# Reshaping a nanobody against MrfJ

The target is the bacterial protein MrfJ: METEYIYFCVGTRIKEKRKYLGLSIVRLAEDMGITQQQFNRYERGTSRISIHYLMYLAEMFHVPVDYFFDQE

The starting nanobody, numbered sequentially along its chain: QVQLQESGGGLVQAGGSLRLSCAASGFTYPIIIMGWYRQAPGKEREFVAAINLDGNTVYADSVKGRFTISRDNAKNTVYLQMNSLKPEDTAVYYCAAIASSLTRFSRYWGQGTQVTVSS

All structures and effects on binding here are computed predictions, untested by experiment.

## Round 1

Put plainly, is I32T+V58W predicted to help or harm binding? It harms, badly. The binder's Ile32, in CDR1, rests on target Thr12 and Glu16, and its Val58, in CDR2, on target Glu4, Tyr5 and Phe8. The variant cannot be placed reliably, so its contacts are unknown. Tryptophan may be too bulky, but either mutation could be responsible. The starting sequence remains the working design.

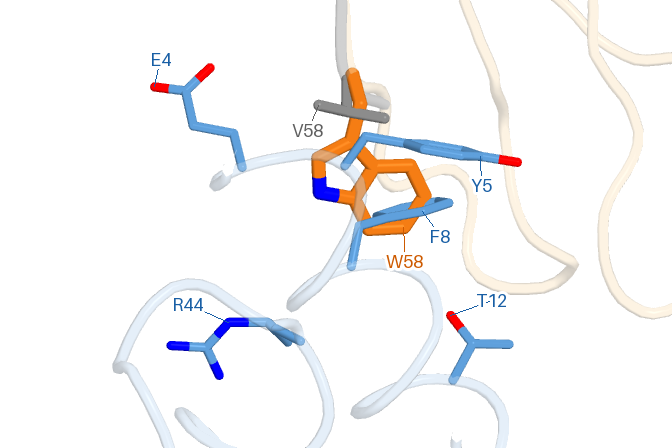
V58W laid onto the earlier design's pose near Glu4, Tyr5 and Phe8, with the old side chain gray, the new one orange and target residues blue. These views use one predicted model apiece and draw its polar contacts as dashes; a bond that most other predictions lack is treated as absent in the text.

## Round 2

Is the nanobody expected to bind better with V58M+L102I? No, worse. Met58 reaches the same target residues as valine. In CDR3, Ile102 keeps leucine's backbone hydrogen bond to target Lys17 but leaves Tyr20. The binder's Ala50 also loses target Tyr5, and its Lys64 the salt bridge to target Glu4, so several small losses may add up.

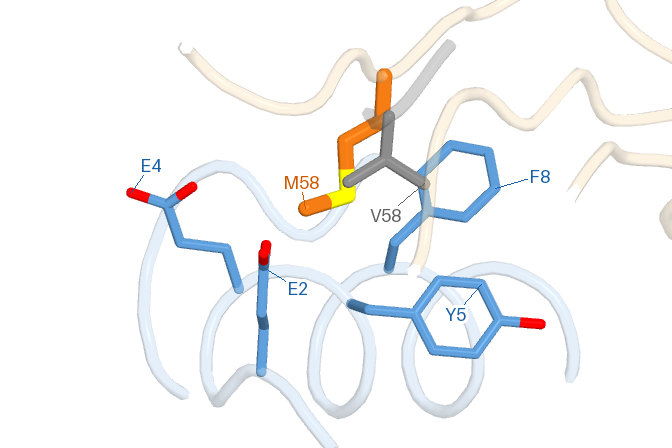
V58M beside target Glu2, Glu4, Tyr5 and Phe8.

## Round 3

In predicted binding, is S100D+L102Y+S106I an improvement or a regression? An improvement, and these CDR3 mutations enter the working design. Tyr102, like leucine, lies against target Tyr20 and bonds through its backbone to Lys17. Asp100 grazes target Glu16 and Tyr67, where serine had no steady partner, while Ile106 gives up serine's faint touch on target Glu72. These contacts do not explain the gain.

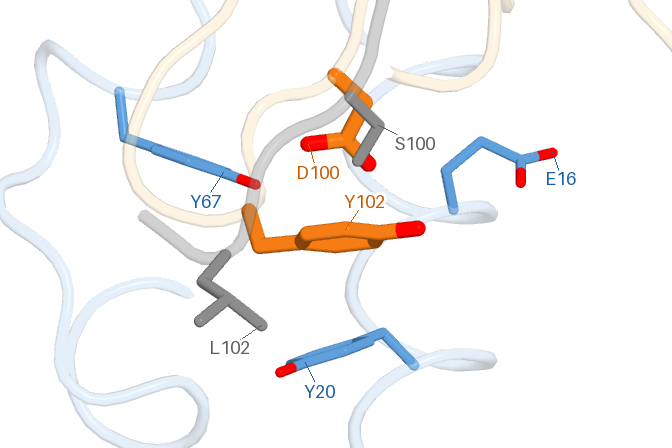
L102Y and S100D with target Glu16, Tyr20 and Tyr67.

## Round 4

Is I98S+F105L an upgrade in modelled binding? Yes, and both mutations are carried forward. In CDR3, Ile98 only brushed the target, whereas Ser98 hydrogen-bonds to its Asp70. Phe105 lay on target Arg13 and Tyr67; Leu105 lies on Arg13 and Asp70 and pairs its backbone with those of target Phe69 and Gln71.

The binder's Asp100 gains a salt bridge to target Arg13, although its framework Tyr37 releases target Tyr5. The smaller side chains may together let CDR3 settle against the target's C-terminal loop.

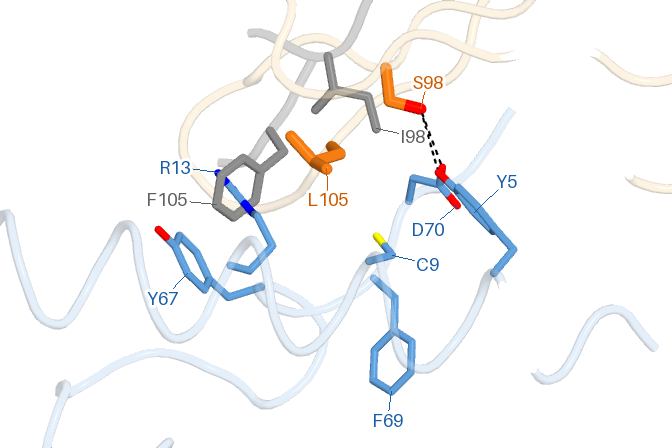
F105L and I98S among target Arg13, Tyr67, Phe69 and Asp70.

## Round 5

Does N52W+R104V+I106S help or harm predicted binding? It harms considerably. In CDR2, Asn52 sits on target Phe8 and Thr12 and hydrogen-bonds to the latter. Trp52 spreads onto target Tyr5 and Cys9 but lacks that bond, and the binder's Ile33 loses target Phe8. Val104 drops arginine's hydrogen bond to target Gln71, while position 106 stays marginal. Wider coverage apparently cannot make up for these losses.

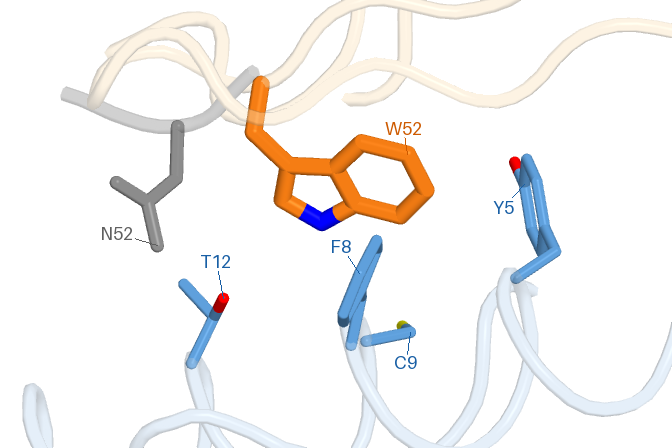
N52W against target Tyr5, Phe8, Cys9 and Thr12.

## Round 6

Should we expect tighter binding with D100T+L105F? No, the prediction is much weaker. Neutral Thr100 cannot keep aspartate's salt bridge to target Arg13. Phe105 returns to target Tyr67 and forfeits leucine's backbone bonds to Phe69 and Gln71, and the binder's Ser98 loses its bond to target Asp70. Much of the arrangement from round 4 comes undone.

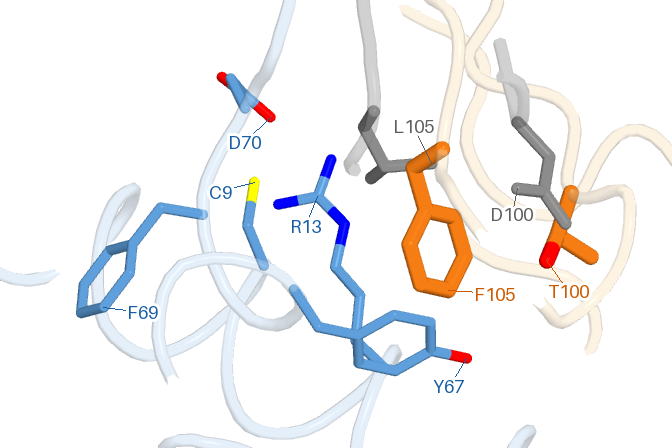
L105F and D100T near target Arg13, Tyr67, Phe69 and Asp70.

## Round 7

Is N56W+L105W a step forward or back for computed binding? A step back. In CDR2, Trp56 leans on target Arg44, which asparagine hardly reached. Trp105 hydrogen-bonds to target Tyr67 but lacks leucine's backbone pairing. The binder shifts, breaking the links from its Ser98 and Asp100 to target Asp70 and Arg13. The new aromatic contacts seem worth less than the polar ones lost.

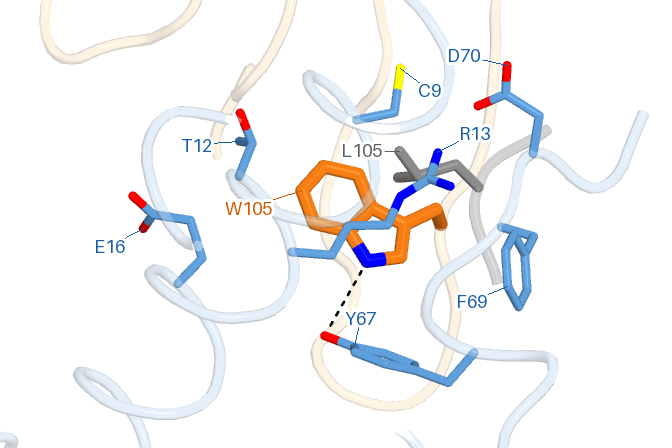
L105W with target Arg13, Tyr67, Phe69 and Asp70.

## Round 8

Does L53R+T103G upgrade the working design's predicted binding? Yes, and both mutations stay. In CDR2, Leu53 had no steady partner, while Arg53 forms a salt bridge with target Glu16. In CDR3, Thr103 skimmed target Asp66 and Tyr67, while Gly103 makes a backbone hydrogen bond to target Arg13, perhaps because glycine bends more freely. The binder's Arg107 adds a salt bridge to target Glu72. Either mutation, or both, may supply the gain.

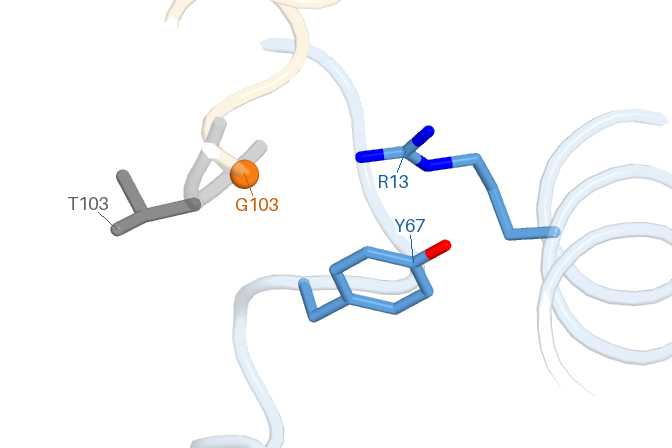
T103G beside target Arg13 and Tyr67.

## Round 9

Is R53L+S98T expected to help binding or hurt it? It hurts a great deal. Returning to Leu53 removes the salt bridge to target Glu16. Thr98 retains a hydroxyl yet loses serine's hydrogen bond to target Asp70, and the binder's Leu105 loses its backbone bond to target Gln71. Threonine's extra methyl may crowd the loop, though its effect cannot be separated from the lost charge.

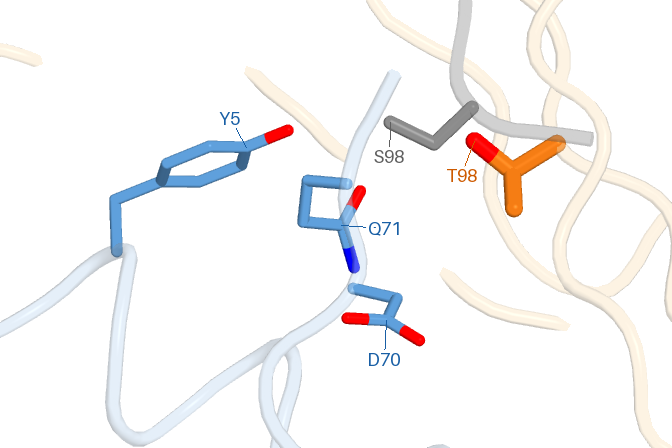
S98T near target Tyr5, Asp70 and Gln71.

## Round 10

Does the modelled nanobody bind better with I33T+G103L? No, far worse. In CDR1, Ile33 covers target Tyr5, Phe8, Cys9 and Thr12, a largely nonpolar helix face that the smaller, polar threonine scarcely reaches. Leu103 trades glycine's bond to target Arg13 for contact with Val63. The binder moves, and its Ala50 comes off that helix too, suggesting that both the hydrophobic patch and CDR3 are disturbed.

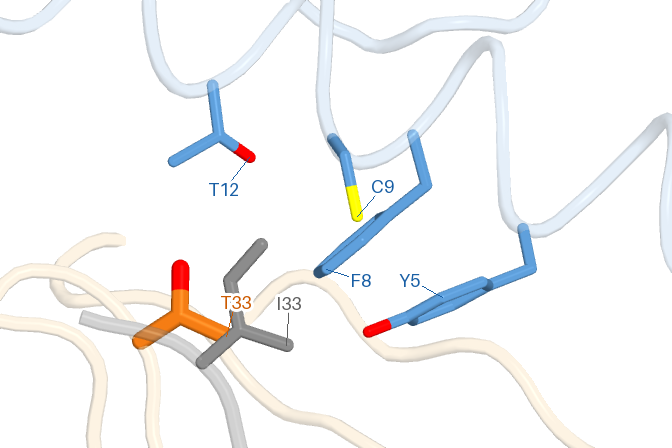
I33T facing target Tyr5, Phe8, Cys9 and Thr12.

## Round 11

For predicted binding, is D100F+L105Y an improvement or a regression? A large regression. Phe100 exchanges aspartate's salt bridge with target Arg13 for a glancing touch on Tyr67. Tyr105 keeps the backbone bond to target Gln71 but rests on Tyr67 in place of Phe69 and Asp70. The binder's Gly103 also loses its bond to target Arg13, which probably leaves that charge poorly satisfied.

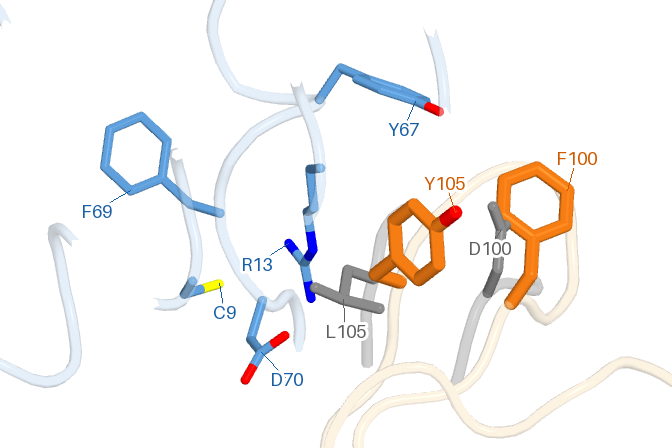
L105Y and D100F among target Arg13, Tyr67, Phe69 and Asp70.

## Round 12

Is N56S+R104S+I106V an upgrade in computed binding? No, it is a sideways move, and the working design stands. The binder's Asn56 and Arg104 only skim the target by now, as do the serines replacing them. Val106 touches target Gln71 more lightly than isoleucine does. These positions seem peripheral enough to accept smaller side chains.

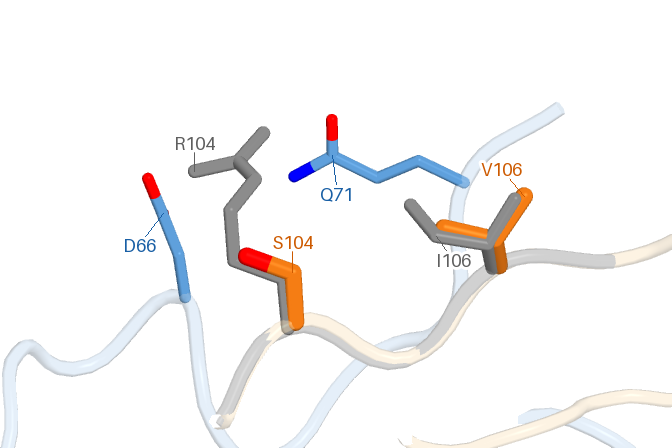
R104S and I106V with target Asp66 and Gln71.

## Round 13

Does D100G+R104S+L105Y help or harm modelled binding? It harms severely. Gly100 has no side chain to pair with target Arg13, and the binder's Gly103 loses its bond there too. Tyr105 again favors target Tyr67 over Phe69 and Asp70. Ser104 stays at the fringe and was tolerated in round 12, so suspicion falls on the other two mutations.

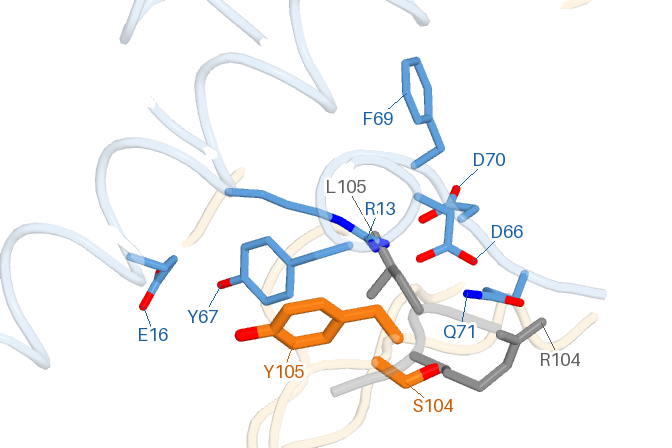
L105Y and R104S near target Arg13, Tyr67, Asp70 and Gln71.

## Round 14

Is binding predicted to be better with I33V+T57I? No, worse. Val33 is just one carbon smaller than isoleucine, yet it keeps only target Phe8, losing Tyr5, Cys9 and Thr12. In CDR2, position 57 grazes target Phe8 with either side chain. The shorter reach at position 33 is therefore the likelier cause.

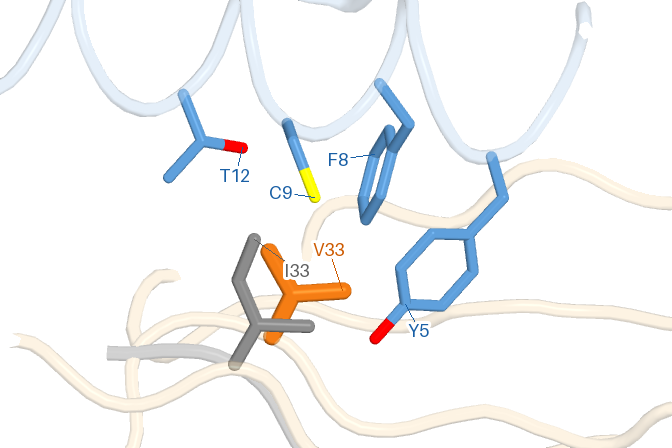
I33V against target Tyr5, Phe8, Cys9 and Thr12.

## Round 15

Does A50W+R53K advance predicted binding or set it back? It sets it far back. In CDR2, Trp50 meets target Tyr5 and Phe8 just as alanine does, but the binder's Phe47 and Val58 lose target Tyr5 and Glu4, respectively, which suggests crowding. Lys53, though still positive, does not keep arginine's salt bridge to target Glu16.

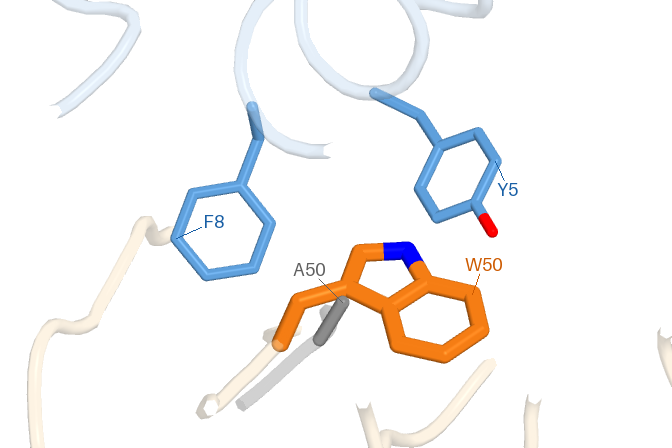
A50W beside target Tyr5 and Phe8.

## Round 16

Would T57V+Y59A be an upgrade in expected binding? No, it comes out about level and is not kept. Val57 brushes target Phe8 as threonine does, and Ala59 gives up only tyrosine's faint touch on target Glu4. Neither CDR2 side chain appears to bear much load.

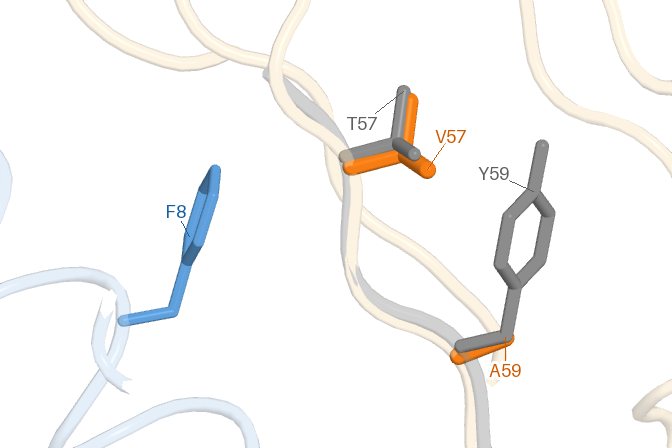
T57V and Y59A with target Phe8.

## Round 17

In plain terms, does R104H+R107H help or harm predicted binding? It does great harm. Position 104 is marginal either way. CDR3's Arg107, however, forms salt bridges with target Asp70 and Glu72 and a backbone bond with Gln71, whereas His107 merely rests on Glu72. The binder's Ser98 and Leu105 lose hydrogen bonds too. Shorter and mostly uncharged, histidine probably suits this acidic tail poorly.

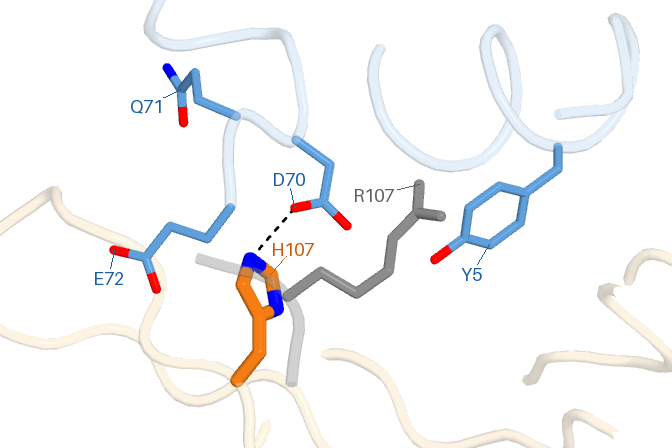
R107H among target Tyr5, Asp70, Gln71 and Glu72.

## Round 18

Is the nanobody predicted to bind better with A50T+V58W+S98R? No, much worse. The binder's Ala50 and Val58 sit against the target helix around Phe8, and its Ser98 bonds to target Asp70. With all three enlarged, no dependable model of the complex emerges. Crowding is plausible, but there are no contacts to confirm it.

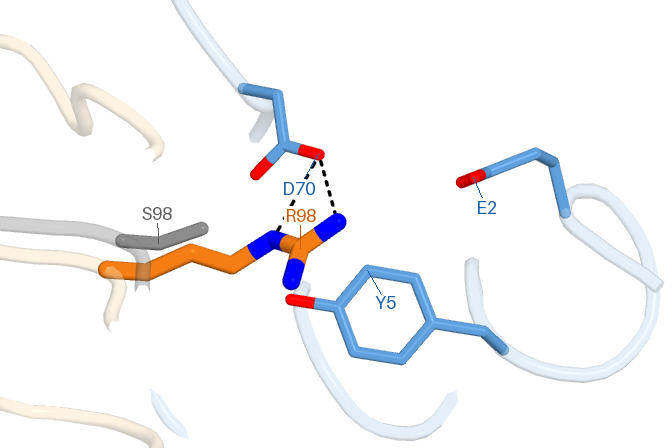
S98R near target Glu2, Tyr5 and Asp70.

## What MrfJ wants from a binder

The best design overall comes from round 8. It carries L53R+I98S+S100D+L102Y+T103G+F105L+S106I, has a confidently modelled interface, and is predicted to bind far better than the start.

Its sequence is: QVQLQESGGGLVQAGGSLRLSCAASGFTYPIIIMGWYRQAPGKEREFVAAINRDGNTVYADSVKGRFTISRDNAKNTVYLQMNSLKPEDTAVYYCAASADSYGRLIRYWGQGTQVTVSS

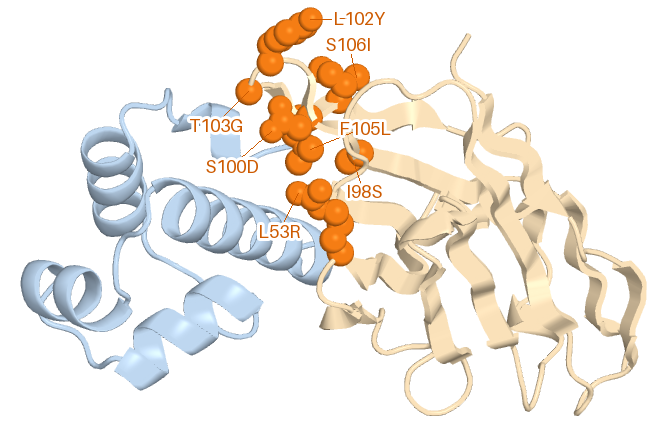
The final complex, with the target pale blue, the binder pale orange and side chains that differ from the start as orange spheres.

On the target's helix face of Tyr5, Phe8, Cys9 and Thr12, the predictions favor closely fitted binder side chains: isoleucine at 33, alanine at 50, valine at 58 and a hydrogen-bonding asparagine at 52, supported by framework Phe47. Farther along that helix they favor opposite charges, with binder Asp100, Asp54 and Arg53 meeting target Arg13, Lys15 and Glu16, respectively. The binder's Gly103 offers that same target arginine a backbone bond.

At the target's tail, from Phe69 to Glu72, they favor a small polar serine at binder position 98, leucine at 105 and arginine at 107, which together provide backbone pairing and partners for the acids. Binder positions 56, 57, 59, 104 and 106 appear more forgiving.

The predictions discourage bulk at 50, 52, 58 and 98, aromatic rings at 105, a shorter side chain at 33, and loss of the salt bridges at 53, 100 and 107. Because every round combines mutations, each of these single-position preferences remains an inference.